Side-chain swaps in an antibody Fv against a bacterial DUF296 domain-containing protein

Target, the DUF296 domain-containing protein: MKYELTSMEKNIIICRLDKEDEIISSLKEIVKKQSIYGGFFYGIGAVKDIVLSYYDLNSKQYIDKEFNGEYEIVSLLGNISYVYASDEVIIHAHMAISDSNCVVYGGHLKKAVVSVTCELAIITVNDKLERVFNQDIGLYLLKP

Starting Fv, numbered sequentially along each chain: VH: DVQLQESGPSLVKPSQTLSLTCSVTGDIFRFGYWSWIRKFPGNRLEYMGFVNYKEEISYNPSLKSRISITRDTSKNQYYLDLNSVTTEDTATYYCANDGLKYWGQGTLVTVSA VL: DIVLTQSPATLSVTPGNSVSLSCRASQSVLYRLHWYQQKSHESPRLLIKYATESISGIPSRFSGSGSGTDFTLSINSVETEDFGMYFCQQGLLLPFTFGGGTKLEIK

All structures and outcomes here were computed, and none was measured by experiment.

The first candidate carried heavy-chain D98G and G99P and was predicted to bind better than the starting Fv. Neither CDR-H3 position had touched the target steadily. G98 still did not, but P99 settled against target S86. Proline may have added contact surface and stiffened the loop, though its share could not be separated from that of D98G. This became the current lead.

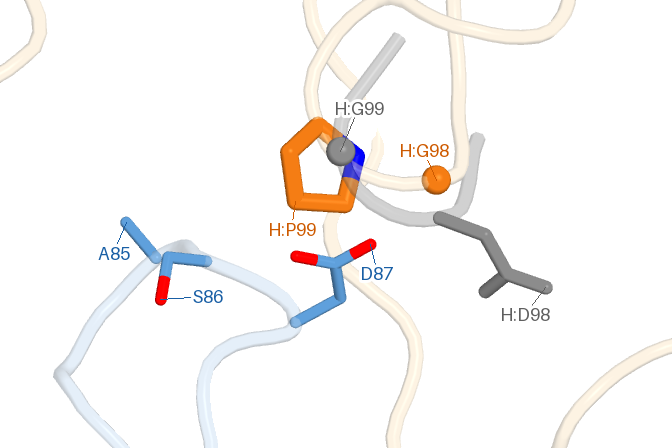
Heavy-chain G99P and D98G with target A85, S86 and D87; in the close-ups, old side chains are gray, new ones orange and target residues blue. Only one of the repeated predictions is pictured each time, with dashes for its possible hydrogen bonds; the text goes by what most predictions agree on, which may be fewer bonds.

Taken together, heavy-chain F29D and I57T and light-chain R32Y appeared to favor binding in the model. In CDR-L1, R32 had formed a salt bridge with target E88 and a hydrogen bond with Y140. Y32 hydrogen-bonded to E88 and laid its ring against V83, E88 and Y140, perhaps making up for the lost charge pair. Heavy-chain D29 only grazed target Y37, where F29 had rested, and position 57 stayed clear of the target. All three swaps entered the current lead.

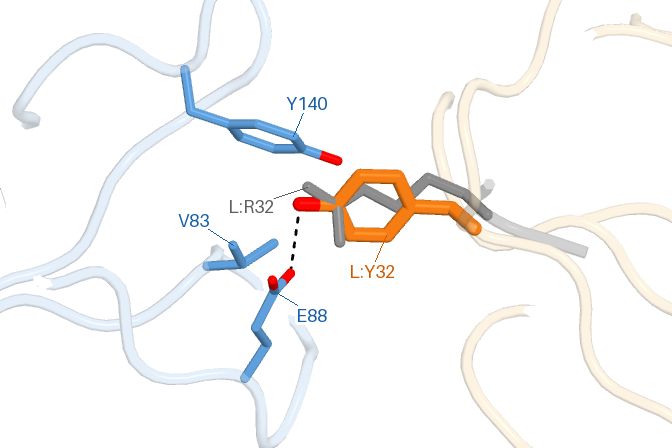
Light-chain R32Y with target V83, E88 and Y140.

When introduced into the current lead, heavy-chain F31V and light-chain Y31N greatly impaired predicted binding. In CDR-H1, F31 had spanned target Y37, D127 and K128, and the shorter valine missed D127. Light-chain N31 lost the tyrosine's hydrogen bond and packing with target E88. Heavy-chain Y53 also let go of target E130, and a new contact between heavy-chain R30 and target Y37 evidently did not compensate. Both swaps were dropped.

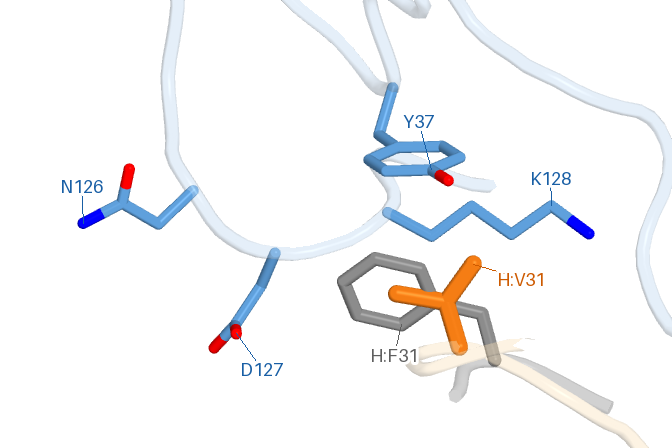
Heavy-chain F31V with target Y37, N126, D127 and K128.

Carrying heavy-chain F31L and light-chain L92M and L93I, the Fv was predicted to bind worse than the current lead. Heavy-chain L31 gained a backbone hydrogen bond to target K128 but, like valine, missed D127. In CDR-L3, M92 kept target F133 and lost Y140, while I93 only brushed Q135. The side chains stayed hydrophobic but covered less of the target, suggesting that shape mattered. None was kept.

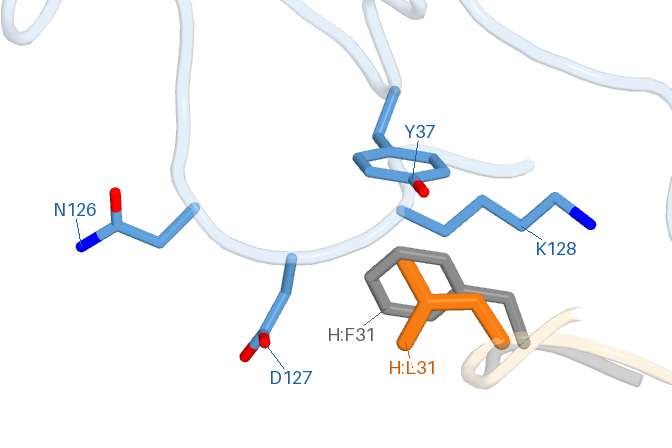
Heavy-chain F31L with target Y37, N126, D127 and K128.

With heavy-chain Y53E and K54Y, the Fv was predicted to bind far more loosely, and it could not be placed reliably on the target. In CDR-H2, Y53 had lain against target K128 and E130 and hydrogen-bonded to E130, whereas K54 had made no lasting contact. Putting an acid in place of a ring beside E130 was a plausible cause. The current lead stood.

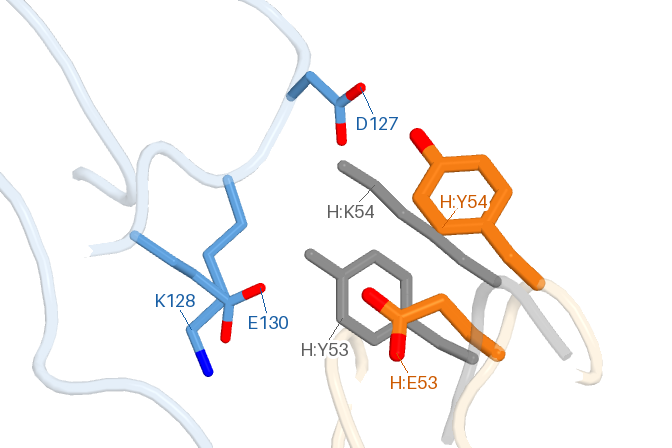
Heavy-chain Y53E and K54Y, laid onto the earlier design's pose, with target D127, K128 and E130.

The candidate with heavy-chain Y33S and light-chain L92D was predicted to bind much worse and had no dependable binding geometry. In CDR-H1, Y33 had contacted target Y84, A85 and E130 and hydrogen-bonded to E130, a reach serine lacks. Light-chain L92 had sat against target F133 and Y140, an aromatic patch poorly suited to aspartate. Either change could have been responsible, and both were discarded.

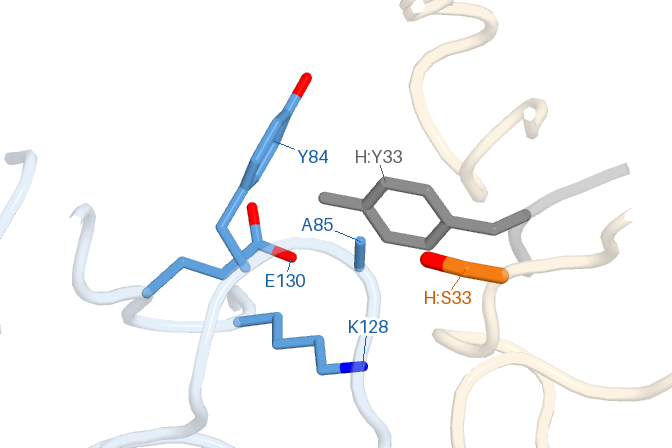
Heavy-chain Y33S with target Y84, A85, K128 and E130.

As a set, heavy-chain Y33H and light-chain Y32F and Y50F appeared to disfavor binding in the model. Heavy-chain H33 kept only target A85, and heavy-chain Y53 shifted from target E130 to D127, which also gained a salt bridge with heavy-chain K54. The light-chain phenylalanines preserved packing but had no hydroxyls. F32 lost the hydrogen bond to target E88, and F50 in CDR-L2 lost those to S86, D87 and the E88 backbone. This polar loop was probably left short of partners, and the set was not kept.

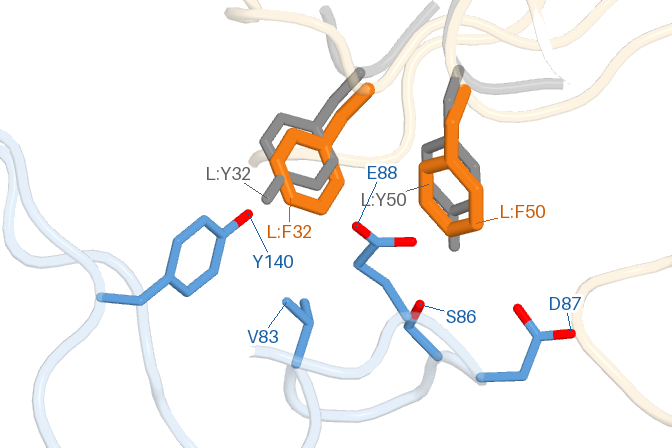
Light-chain Y32F and Y50F with target V83, S86, D87, E88 and Y140.

Introducing heavy-chain P99D and light-chain Y32K impaired predicted binding. K32 restored the arginine-like salt bridge to target E88 and hydrogen bond to Y140, but gave up V83. Heavy-chain P99 had nestled against target A85, S86 and D87, whereas D99 brought its negative charge up against D87. Light-chain K49 lost its salt bridge to D87, and light-chain Y50 lost hydrogen bonds to D87 and the E88 backbone. Repulsion may have unsettled this acidic loop. The current lead was unchanged.

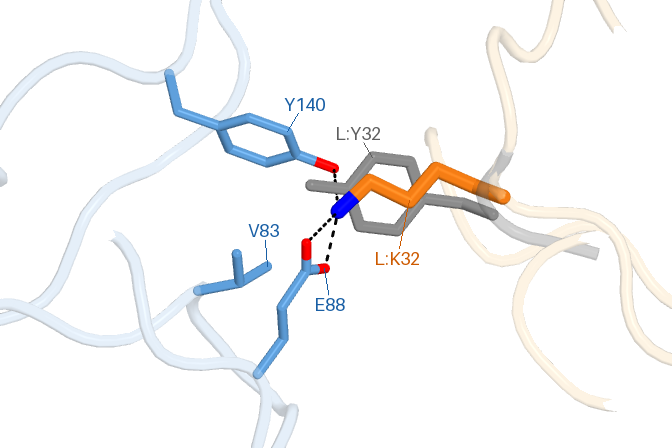
Light-chain Y32K with target V83, E88 and Y140.

Carrying light-chain Y32L and F96V, the Fv was predicted to bind far worse than the current lead, with no trustworthy placement. Y32 had contacted target V83, E88 and Y140, and F96 in CDR-L3 had covered A85. Shrinking both rings may have left gaps, but there were no new contacts to check this against. Neither swap went forward.

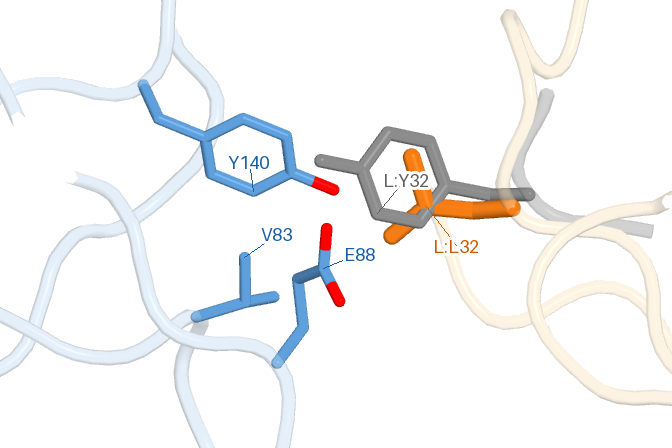
Light-chain Y32L with target V83, E88 and Y140.

With light-chain Y32F and L94I, predicted binding was looser. F32 again kept its packing against target V83, E88 and Y140 without the hydrogen bond to E88, and I94 lost the leucine's faint contact with target Y84. Light-chain E53 also came near the like charge of E88. These modest changes did not single out a cause, and the pair was set aside.

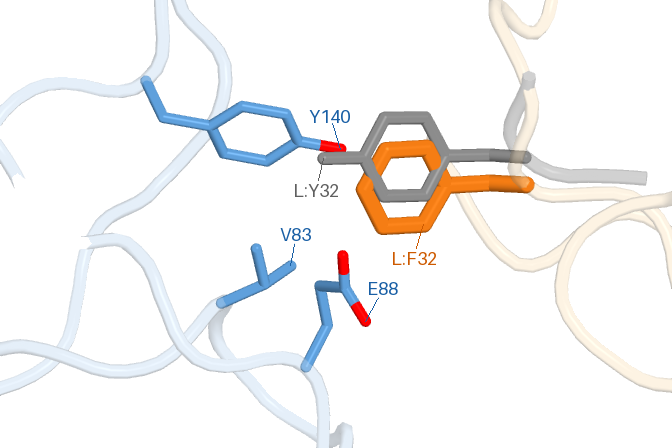
Light-chain Y32F with target V83, E88 and Y140.

The candidate with heavy-chain F31K and P99L was predicted to bind much worse. K31 kept target Y37 and K128 and made backbone-mediated hydrogen bonds with N126 and K128, but missed D127. L99 touched only target S86. Heavy-chain E56 lost its hydrogen bond to target Y84 and salt bridge to K143, light-chain Y31 lost its hydrogen bond to target E88, and heavy-chain D29 approached the like charge of target D87. Such scattered changes suggested that the whole Fv had shifted. Both swaps were dropped.

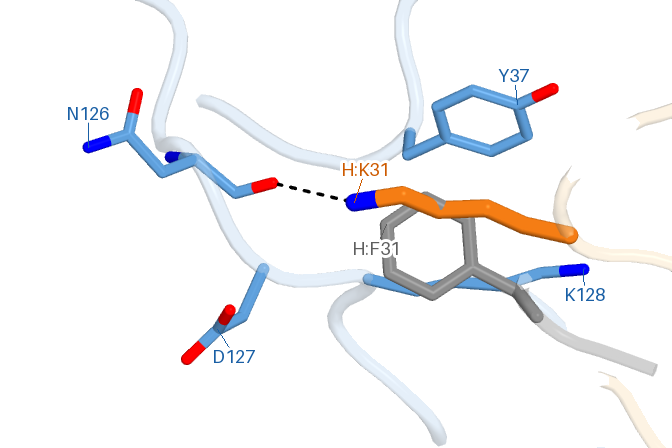
Heavy-chain F31K with target Y37, N126, D127 and K128.

Together, heavy-chain Y53I and light-chain L93Q appeared to disfavor binding strongly in the model, which found no convincing complex. Isoleucine could not offer the hydrogen bond from Y53 to target E130, and glutamine replaced a leucine that had rested on target Q135. With both an acidic and a hydrophobic replacement faring badly, the tyrosine itself seemed important, although neither was tested alone. The current lead stayed.

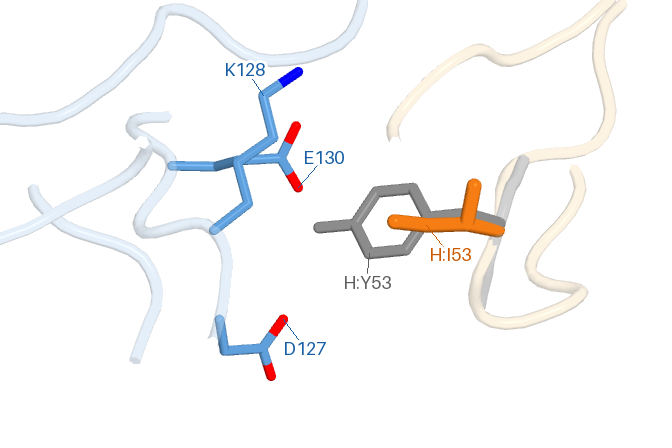
Heavy-chain Y53I, laid onto the earlier design's pose, with target D127, K128 and E130.

When introduced together, heavy-chain Y33V and light-chain Y32V impaired predicted binding. Heavy-chain V33 reached only target A85, and light-chain V32 just skimmed target Y140. Heavy-chain Y53 again left target E130 for D127, while light-chain K49 gained a salt bridge to target E88. The valines were probably too short for either site and were not kept.

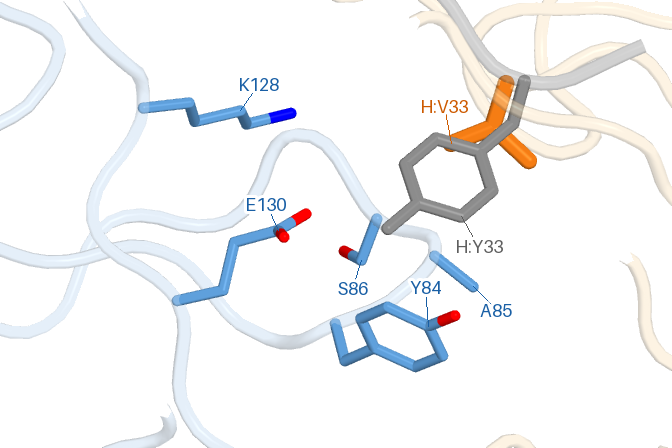
Heavy-chain Y33V with target Y84, A85, S86, K128 and E130.

Carrying heavy-chain Y33I and light-chain L93N, the Fv was predicted to bind far worse than the current lead. I33 held only target A85, and N93 lost target Q135. Heavy-chain Y53 traded target E130 for hydrogen bonds to D127 and the K128 backbone. Heavy-chain N52 gained a hydrogen bond to target Y84, but light-chain Y50 lost its bond to target S86. The recurring shift suggested that heavy-chain Y33 helped hold Y53 on E130. This pair was discarded.

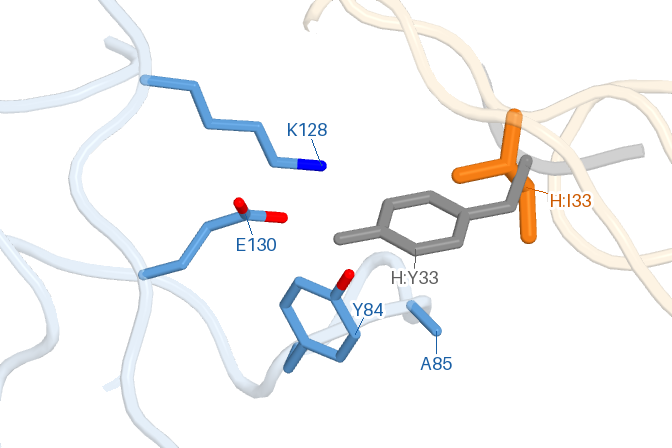
Heavy-chain Y33I with target Y84, A85, K128 and E130.

With heavy-chain F31S and light-chain L94Y, predicted binding was far looser and the placement unreliable. Serine removed the ring that had spanned target Y37, D127 and K128. Tyrosine added bulk where L94 had only brushed target Y84, so crowding may also have contributed. Neither swap was retained.

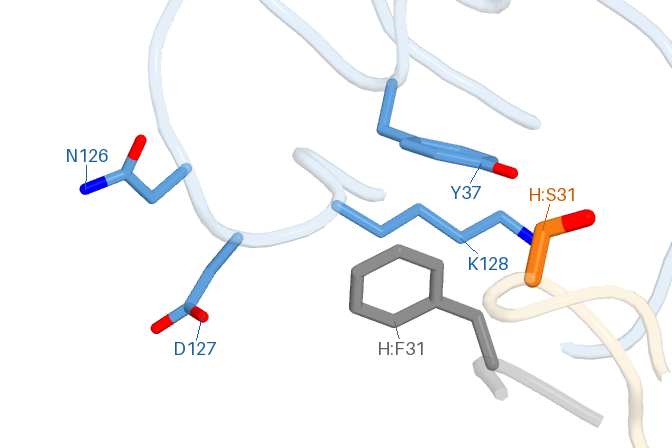
Heavy-chain F31S with target Y37, N126, D127 and K128.

The candidate with heavy-chain E55D and light-chain Y32M was predicted to bind better. Position 55 in CDR-H2 made no steady target contact before or after. M32 stayed against target Y140 but gave up V83 and E88, including the hydrogen bond, and light-chain E53 came near the like charge of E88. The contacts did not explain the gain, though they showed that a bond from position 32 to E88 was dispensable here. Both swaps entered the current lead.

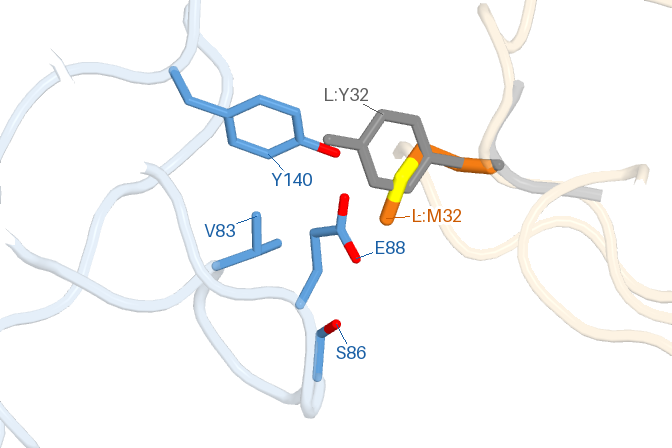
Light-chain Y32M with target V83, S86, E88 and Y140.

Taken together, heavy-chain Y33E and N52S appeared to disfavor binding strongly in the model. E33 kept target A85, lost Y84 and set a negative charge beside E130, where tyrosine had made a hydrogen bond. S52 lost a marginal contact with Y84. Heavy-chain Y53 once more moved from target E130 to D127, which also paired with heavy-chain K54. Repulsion probably compounded the loss of the ring, and both swaps were dropped.

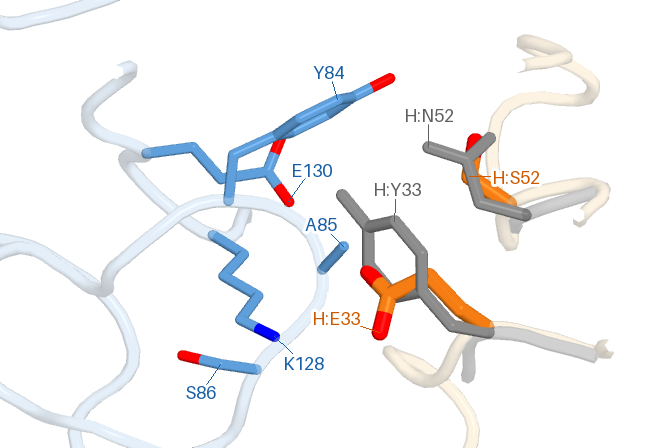
Heavy-chain Y33E and N52S with target Y84, A85, S86, K128 and E130.

The best design overall carried heavy-chain F29D, E55D, I57T, D98G and G99P and light-chain R32M. It was predicted to bind far better than the starting Fv, with moderate confidence in the modelled interface.

Final Fv: VH: DVQLQESGPSLVKPSQTLSLTCSVTGDIDRFGYWSWIRKFPGNRLEYMGFVNYKDETSYNPSLKSRISITRDTSKNQYYLDLNSVTTEDTATYYCANGPLKYWGQGTLVTVSA VL: DIVLTQSPATLSVTPGNSVSLSCRASQSVLYMLHWYQQKSHESPRLLIKYATESISGIPSRFSGSGSGTDFTLSINSVETEDFGMYFCQQGLLLPFTFGGGTKLEIK

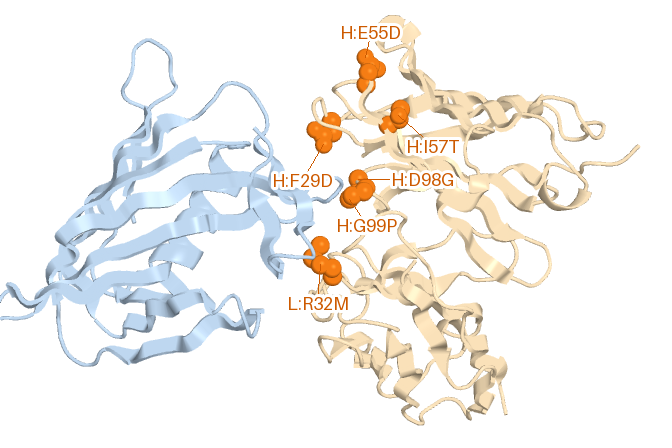
The whole final complex, with the target pale blue, the Fv pale orange and side chains that differ from the start as orange spheres.

Because swaps always came in groups, the preferences at single positions remained inferences. On the heavy chain, the predictions favored aromatics: F31 across target Y37, D127 and K128, Y33 and Y53 both hydrogen-bonded to target E130, and Y33 and F50 against target Y84 and A85. Compact P99 suited target A85 and S86. E56, never varied, engaged target Y84 and K143.

On the light chain, the predictions favored hydrogen-bond donors and a positive charge facing the target's S86–E88 loop, supplied by Y31, Y50 and framework K49. Hydrophobic side chains covered the rest, with L30, L92 and L93 on target F133, M32 and L92 on Y140, L94 on Y84 and F96 on A85. Position 32 followed no simple rule, as both tyrosine and methionine appeared in improved designs.

The predictions argued against replacing the heavy-chain rings at 31, 33 and 53, removing the hydroxyls of light-chain Y31 and Y50, making the CDR-L3 leucines polar, or placing acids at heavy-chain 33, 53 or 99, beside target E130 and D87.